# Mutational analysis of a two-helix minibinder against a UDP-glycosyltransferase domain protein

## Target, binder and the chemical problem

The target was a UDP-glycosyltransferases domain-containing protein from *Camellia sinensis*; the sequence used may be one domain of it. Proteins of this family transfer sugars from UDP-sugar donors to other molecules.

Target sequence: MYISFGSFFNLQLQEMEEIVRGLLESNRPFLWVLRVLPDGEKQEDKLSCKEKLEKQGLIVPWCSQVEVLSHPSVGRFVTHCGWNSTLESLVLGIPVLCLPQFTDQPTNAKLLEDEFETGVRAMENDEGIVEGDEIKRCIELVMGDGKIGEEIKKNSKKWKYLAKEAVKEGGSSHKNLRTFVDEIDDGF

The binder was a 63-residue minibinder that met the target mainly through two helices.

Starting design: DSLNFGGMTKEELLAYLIDLSEFSSAKAKKYREKGDLEKFRMFLRFFAFAIFKQIEVIEELNQ

Backbone model:
């Protein structure tokens, strides 16, 4: 499971601690990108359960997102749903847990869940915080063998197939590109 | 459609493809908002191509 919130936003400590709780309770392996702060501080050093967390997964200051998401061991993407990351999830055929923060991210997250059916949105509490129990629930939905998890996986593979067909050399590439673009445009 | 990448190392090519994917993503968003579906489709195609090509180069670097 790969976790990234983009380059323009640093999570508040309270929000990070809820993600940590959800990850620890899920018992799922992960790779989490937490940028080093401008003053050189590592964000993971502020976490109360860092040692337990590092036994379960890996925290890195940076990685190649396409390289990680294309890796066979990475089957799910936890994301803020920025435009670039939304398109990457569709092209790479990776099911998404959506944690939108601001800008167009809530709209992209809604499209991933409701229109593309390749993701699940985590719900905020009354204070605007996504709680660890909600994160765990969403992880189990996206990674589980239930009906929702299987449909999300199937739909994600369909989008990857359409993307591959759209860039192939040959006589049908224009039709496939048109189909892929038309379906994305309909979702937006 | 292949892009000409002659004269680049694989590391330089990977960096170029990353920049191309980010540029294409931003342009696709711009032209979708403008309603220019022809350019929107063009930049989505470049984006997808750059993503799949990154994967190929990454696999070659890891050999």

The site posed a mixed problem. Much of it was greasy and helical, with target residues Val66, Leu87, Val91, Leu92, Ala163, Val167, Leu177, Phe180, Val181 and Ile184, plus Phe188 in a loop. Polar and charged groups were interspersed: Ser64, Glu67, Asn84, Glu88, Asp104 and Lys164. Trp83 offered a broad aromatic surface. A binder therefore had to cover nonpolar area without stranding polar groups.

Structures and outcomes alike were computed, by predicting each complex and judging its interface; nothing was measured, and real binding remains unknown. Each variant was compared with the best design so far, called the parent.

## 1. Ala48 to Val and Phe49 to Tyr

Both mutations lay on binder helix 2. In the parent, Ala48 rested against target Val91, while Phe49 made only marginal contact with Val167. The variant enlarged the first side chain and added a hydroxyl to the second.

The pair was computed to be neutral, so the parent was retained. Val48 reached Ala163, Val167 and Phe180 as well as Val91, and Tyr49 stayed marginal. Binder Arg32 also gained a salt bridge with Asp185. The contacts do not explain why these additions brought no predicted benefit.

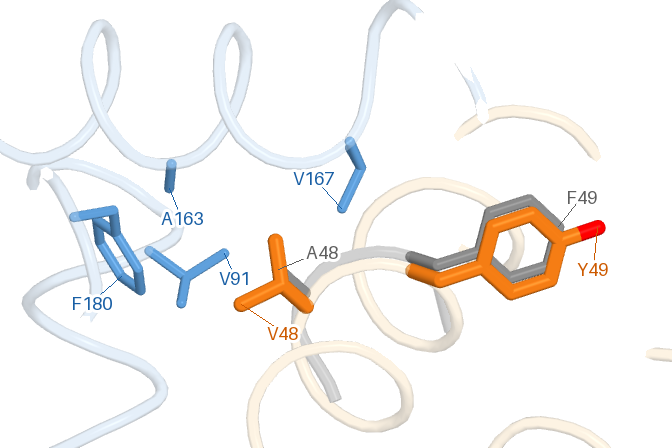
Close-up of Ala48 to Val and Phe49 to Tyr, with the old side chains in gray, the new ones in orange and target residues Val91, Ala163, Val167 and Phe180 in blue. These views use one predicted model apiece and draw its polar contacts as dashes; the text follows the consensus of the predictions, so the two can differ.

## 2. Ser25 to Ala

Ser25 sat on binder helix 1. Its backbone hydrogen-bonded to target Trp83, and its side chain hydrogen-bonded to Trp83 and Asn84. The mutation removed the hydroxyl and left the backbone in place.

This single change was predicted to stabilize the complex, and the variant became the new parent. Ala25 kept the backbone hydrogen bond to Trp83 but lost the side-chain bonds. A plausible reading is that those bonds did not repay the cost of burying a polar hydroxyl.

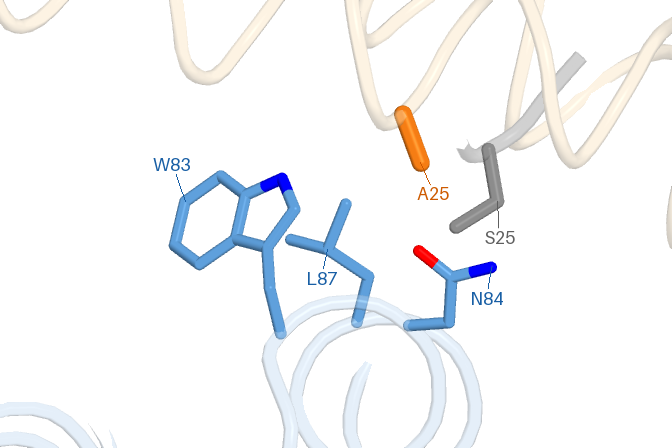
Close-up of Ser25 to Ala, with target residues Trp83, Asn84 and Leu87.

## 3. Ile58 to Tyr

Ile58, near the end of binder helix 2, lay against target Glu67. Tyrosine brought a larger, aromatic side chain with a polar tip.

No clear change was predicted, and the parent stood. Tyr58 hydrogen-bonded to Ser64 and touched Val66 and Glu67, but the binder's placement moved. Contacts from Leu20, Phe43 and Phe46 to target Phe180 disappeared, while Arg41 came near the like-charged Arg178. The local gain may have been offset by these losses elsewhere.

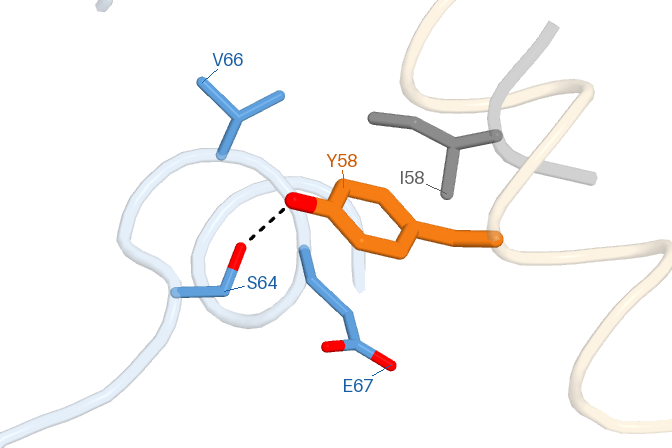
Close-up of Ile58 to Tyr, with target residues Ser64, Val66 and Glu67.

## 4. Ala48 to Leu and Ile51 to Arg

These mutations were one helical turn apart on binder helix 2. Ala48 contacted target Val91, and Ile51 sat among Val66, Val91 and Leu92. The variant placed a bulkier nonpolar group at the first position and a long, charged one at the second.

The double mutation was computed to be strongly unfavorable and was discarded. The prediction gave no reliable placement, so no new contacts can be read from it. Arginine's charge probably suited the nonpolar surroundings of position 51 poorly, although Leu48 may have shared in the damage.

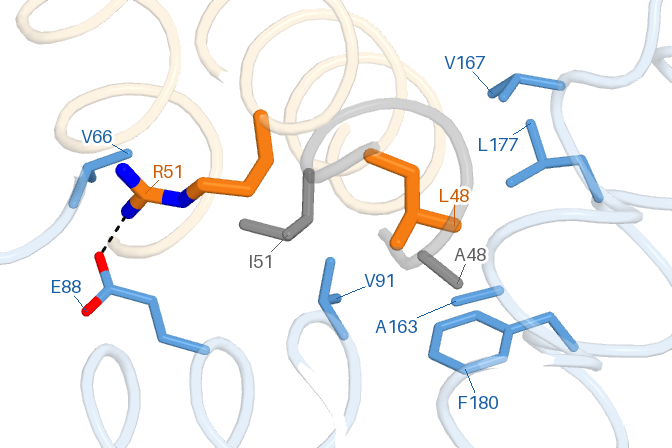
Close-up of Ala48 to Leu and Ile51 to Arg, with target residues Val66, Glu88, Val91, Ala163, Val167, Leu177 and Phe180.

## 5. Phe52 to Thr

Phe52, on binder helix 2, touched four target residues: Val91, Ala163, Lys164 and Val167. Threonine is smaller, partly polar and lacks the ring.

The mutation was predicted to destabilize the complex by a large margin, and the parent was kept. Thr52 held only Val167, and neighboring Ala48 lost its contact with Val91. Since this was the only change, the loss can be assigned to position 52, where threonine was probably too small to cover the nonpolar surface.

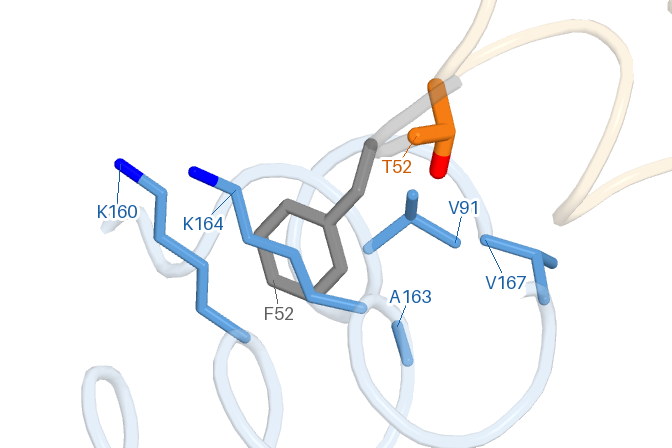
Close-up of Phe52 to Thr, with target residues Val91, Lys160, Ala163, Lys164 and Val167.

## 6. Lys30 to Arg and Phe46 to Tyr

Lys30, on binder helix 1, had no lasting contact with the target. Phe46, on helix 2, leaned on target Asn176 and Phe180. One mutation preserved positive charge; the other preserved an aromatic ring and added a hydroxyl.

The outcome was computed to be essentially level with the parent, which remained in place. Arg30 also found no lasting contact, Tyr46 lost both of its predecessor's, and Leu20 no longer touched Phe180. These losses suggest that the contacts of Phe46 contributed little, though the paired change leaves some doubt.

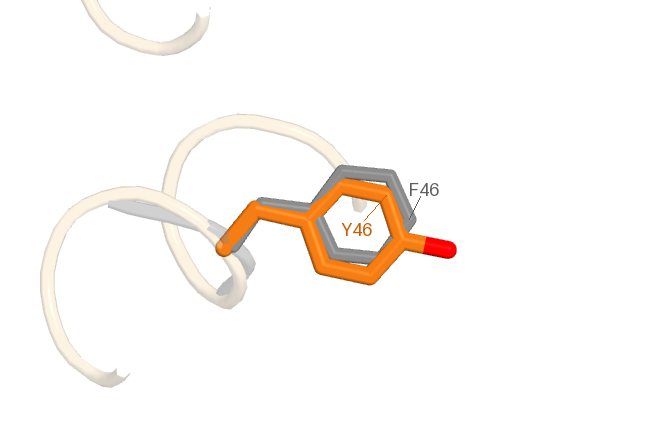
Close-up of Phe46 to Tyr, with the old binder laid onto the new pose and no target residue close enough to be drawn.

## 7. Gln54 to Tyr

Gln54, on binder helix 2, contacted target Val66. Tyrosine offered an aromatic ring while retaining a group able to hydrogen-bond.

The mutation was predicted to leave the complex about as stable as before, and it was not carried forward. Tyr54 touched Val66 and Glu67 and hydrogen-bonded to Ser64, while binder Ile18 gained contact with Val66. The contacts alone do not show why this richer set went unrewarded.

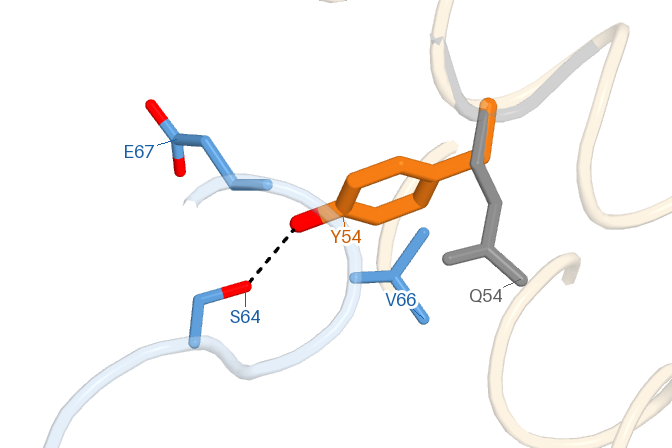
Close-up of Gln54 to Tyr, with target residues Ser64, Val66 and Glu67.

## 8. Ala25 to Ser and Tyr31 to Glu

Both positions were on binder helix 1. Ala25 used its backbone to hydrogen-bond to target Trp83, and Tyr31 had no stable target contact. The variant restored serine at position 25 and introduced a negative charge at position 31.

Together the mutations were computed to be unfavorable, so the parent was unchanged. Ser25 kept the backbone bond and added a side-chain hydrogen bond to Asn84; Glu31 made no stable contact, and the binder's placement moved. The result agrees with the earlier preference for alanine at position 25, but Glu31 could equally have contributed.

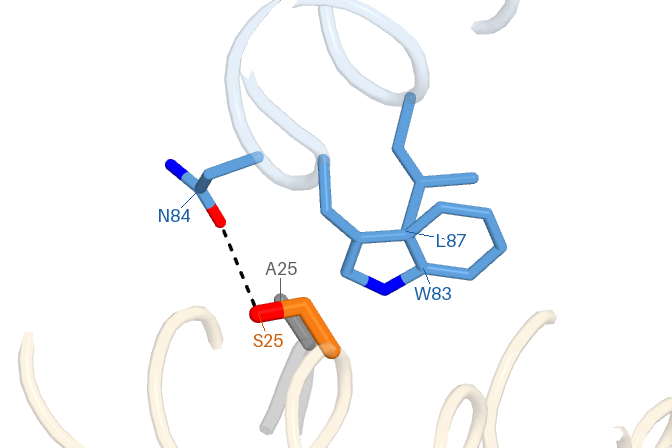
Close-up of Ala25 to Ser, with target residues Trp83, Asn84 and Leu87.

## 9. Phe47 to Leu

Phe47, on binder helix 2, covered target Leu87, Glu88 and Val91. Leucine kept the nonpolar character but removed the aromatic ring.

This mutation alone was predicted to be severely destabilizing, and it was rejected. Leu47 touched only Leu87, and the binder moved. Arg32 gained a salt bridge with Asp185 and hydrogen bonds to the backbones of Asp185 and Phe188, yet Leu20 and Phe43 lost Phe180, and Phe40 lost Trp83. The smaller side chain probably left too much nonpolar surface uncovered for the new polar contacts to compensate.

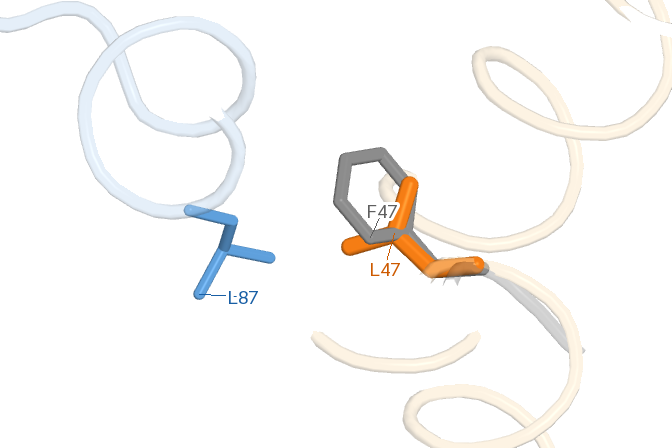
Close-up of Phe47 to Leu, with the old binder laid onto the new pose and target residue Leu87.

## 10. Phe47 to Leu and Phe52 to Ile

This variant combined the leucine at position 47 with a second loss of aromaticity on helix 2. In the parent, Phe47 met target Leu87, Glu88 and Val91, and Phe52 met Val91, Ala163, Lys164 and Val167.

The pair was computed to be highly unfavorable, and the parent stayed. No dependable placement emerged, so the new contacts are unknown. Loss of Phe47 was enough to predict a large penalty by itself; what Ile52 added cannot be separated.

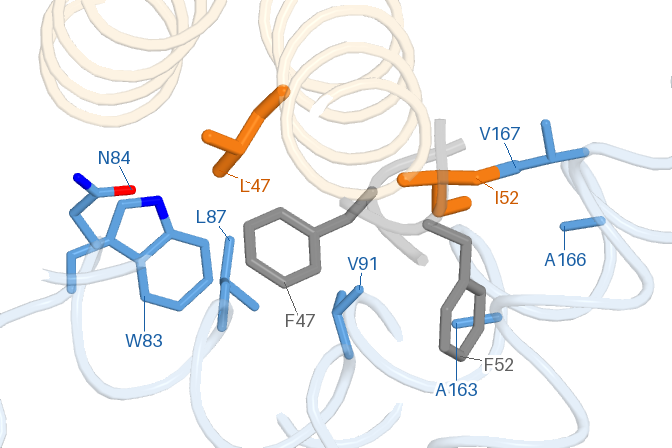
Close-up of Phe47 to Leu and Phe52 to Ile, with target residues Trp83, Asn84, Leu87, Val91, Ala163, Ala166 and Val167.

## 11. Phe49 to Leu and Ile51 to Met

In this parent, Phe49 lay against target Val167, Ser173 and Leu177, and Ile51 against Val66, Val91 and Leu92. Both replacements on helix 2 were nonpolar.

The variant was predicted to destabilize the complex, and the parent was preserved. Leu49 retained only Val167, whereas Met51 kept all the contacts of Ile51 and added Glu88. The reduced reach of Leu49 is a likely contributor, but the two effects were not isolated.

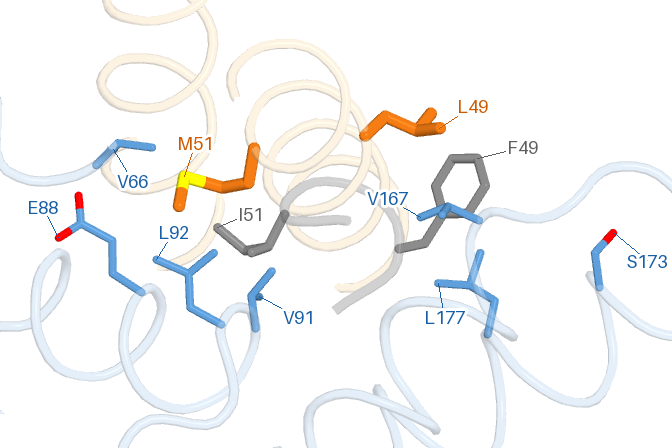
Close-up of Phe49 to Leu and Ile51 to Met, with target residues Val66, Glu88, Val91, Leu92, Val167, Ser173 and Leu177.

## 12. Met42 to Arg and Leu44 to Phe

On binder helix 2, Met42 only grazed target Thr179 and Glu183, while Leu44 contacted Leu87. The variant put a positive charge at position 42 and an aromatic ring at position 44.

The combination was computed to be favorable and became the new parent. Phe44 touched Leu87, Val91, Trp159 and Ala163; Arg42 merely brushed Gly187. Leu20 gained Ile184, and Phe23 and Lys27 gained Phe188, while Phe43 lost Phe180. The larger nonpolar area covered by Phe44 is a reasonable explanation, but Arg42 cannot be excluded.

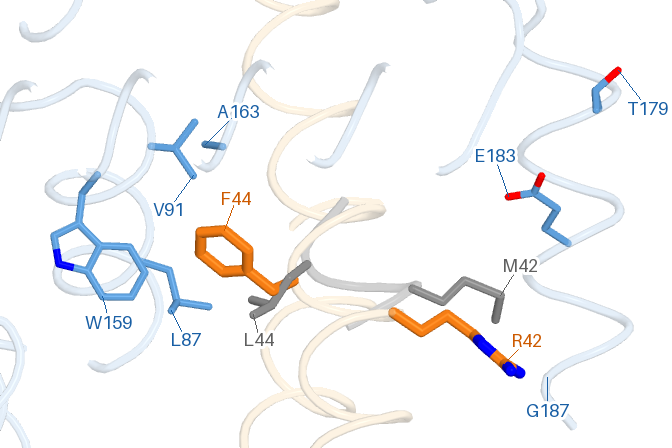
Close-up of Met42 to Arg and Leu44 to Phe, with target residues Leu87, Val91, Trp159, Ala163, Thr179, Glu183 and Gly187.

## 13. Leu17 to Lys and Phe44 to Trp

Leu17, on binder helix 1, had no steady contact with the target. Phe44 now touched target Leu87, Val91, Trp159 and Ala163. The mutations introduced a positive charge at position 17 and a larger aromatic group at position 44.

A strongly destabilizing effect was predicted, and the parent was retained. Trp44 contacted Leu87, Leu90, Val91 and Phe180, but lost Trp159 and Ala163. The binder moved, Phe5 lost Leu177, and Leu20 lost Phe180 and Ile184. Tryptophan may have been too large here, though Lys17 was not tested separately.

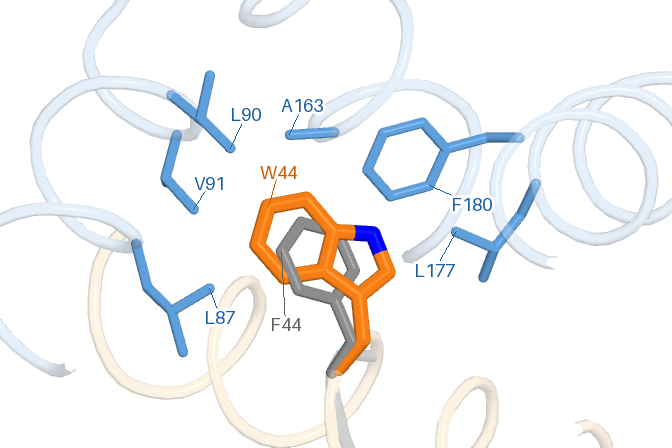
Close-up of Phe44 to Trp, with the old binder laid onto the new pose and target residues Leu87, Leu90, Val91, Ala163, Leu177 and Phe180.

## 14. Phe5 to Asn and Asn62 to Ser

Phe5, in a binder loop, touched target Leu177. Asn62, near the end of helix 2, hydrogen-bonded to Glu67. The variant made the first position polar and shortened the second.

Its effect was computed to be negligible, and the parent carried on. Neither new residue made a steady target contact, and Phe23 also lost Phe188. These contacts therefore appeared to add little, at least when removed together.

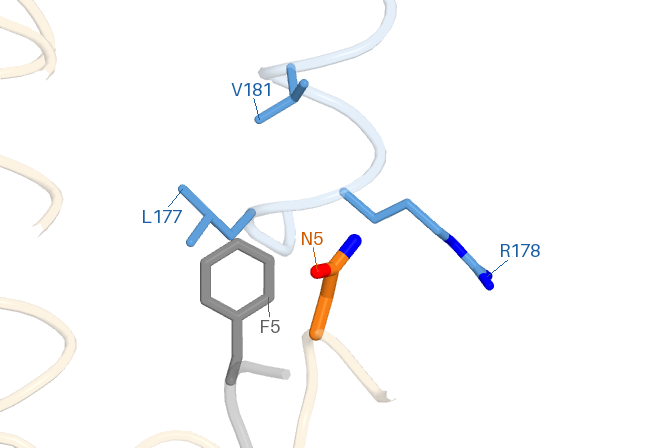
Close-up of Phe5 to Asn, with target residues Leu177, Arg178 and Val181.

## 15. Glu22 to Asp and Ile58 to Ser

Glu22, on binder helix 1, came only slightly within reach of target Asn84, and Ile58 again lay against Glu67. One mutation shortened an acidic side chain; the other replaced a nonpolar group with a small polar one.

The variant was predicted to match the parent, which was not replaced. Asp22 hydrogen-bonded to Asn84, and Ser58 both touched and hydrogen-bonded to Glu67, while Gln54 lost Val66. The new polar contacts may simply have balanced the lost nonpolar ones.

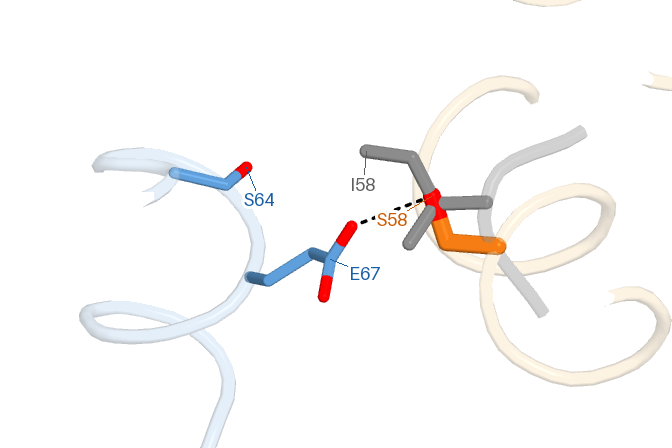
Close-up of Ile58 to Ser, with target residues Ser64 and Glu67.

## 16. Phe23 to Tyr and Phe43 to Tyr

Phe23, on binder helix 1, lay against target Phe188. Phe43, on helix 2, had no steady target contact in this parent. Both mutations preserved the ring and added a hydroxyl.

The pair was predicted to stabilize the complex and became the new parent. Tyr23 touched Ile184 and Phe188, and Tyr43 skimmed Ile184. Tyr16 and Leu20 gained Phe188, while Lys27 lost it. Aromatic rings with a polar edge may suit this area, but the benefit cannot be divided between the mutations.

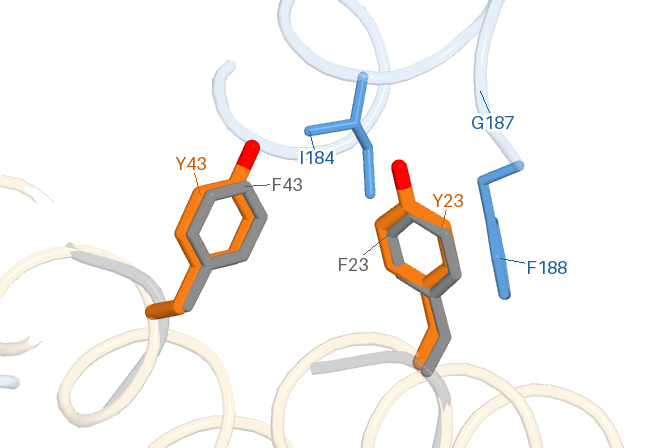
Close-up of Phe23 to Tyr and Phe43 to Tyr, with target residues Ile184, Gly187 and Phe188.

## 17. Lys29 to Gln and Arg45 to Ala

Lys29, on binder helix 1, lay against target Trp83 and formed a salt bridge with Asp104. Arg45, on helix 2, touched Ala166. The variant removed both positive charges.

It was computed to be no better or worse than the parent, which was kept. Gln29 still covered Trp83 and hydrogen-bonded to Asp104, Ala45 still met Ala166, and Phe5 gained Arg178. Retention of these main contacts may explain the small effect.

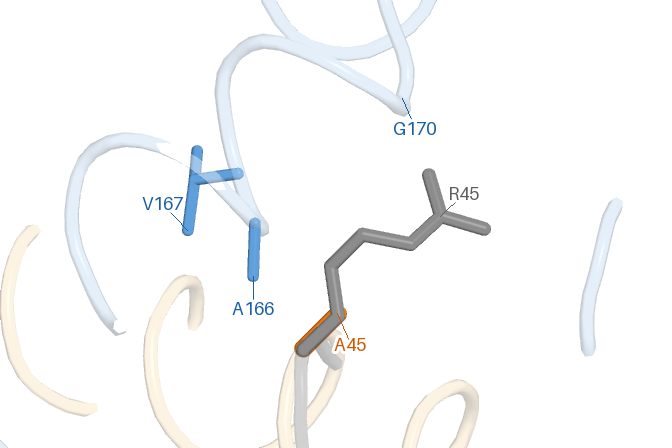
Close-up of Arg45 to Ala, with target residues Ala166, Val167 and Gly170.

## Final design

The best design was the parent from variant 16. It carried Phe23 to Tyr, Ser25 to Ala, Met42 to Arg, Phe43 to Tyr and Leu44 to Phe, and was predicted to be far better than the starting design.

Final design: DSLNFGGMTKEELLAYLIDLSEYSAAKAKKYREKGDLEKFRRYFRFFAFAIFKQIEVIEELNQ

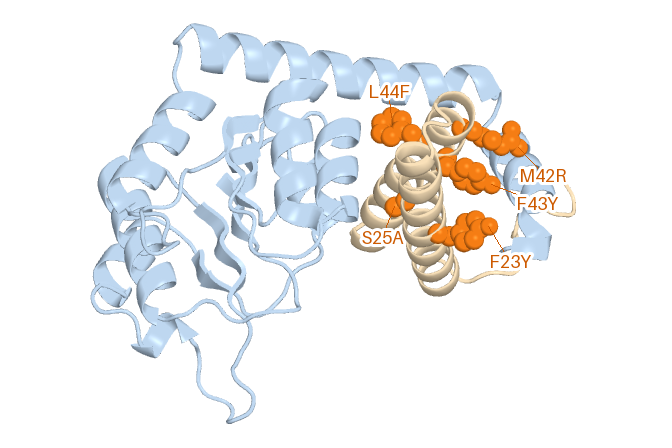
The whole final complex, with the target in pale blue, the binder in pale orange and the side chains that differ from the start as orange spheres.

## What this target wants from a binder

The predictions favor a nonpolar, largely aromatic face on binder helix 2. Phe47 and Phe52 were the clearest anchors: phenylalanine at 47 covered Leu87, Glu88 and Val91, and at 52 it covered Val91, Ala163, Lys164 and Val167. Leucine at 47 and threonine at 52 were each strongly unfavorable alone. Position 44 appeared to suit phenylalanine better than leucine or tryptophan, although both comparisons included another mutation. Position 51 called for a nonpolar side chain near Val66, Val91 and Leu92; arginine there accompanied a severe predicted loss, again in a pair.

On helix 1, the predictions favor a small, nonpolar residue at 25, with its backbone bonded to Trp83. Tyrosines at 23 and 43 were favorable together near Ile184 and Phe188, without showing which mattered more.

Other positions were more forgiving. Isoleucine, tyrosine and serine at 58 were predicted to perform similarly, as were glutamine and tyrosine at 54. Changes at 5, 29, 45, 46 and 62 also had little predicted effect, though only within pairs. The main things to avoid are shrinking the aromatic anchors, placing charge in the nonpolar center, and assuming that an extra hydrogen bond or contact must improve binding.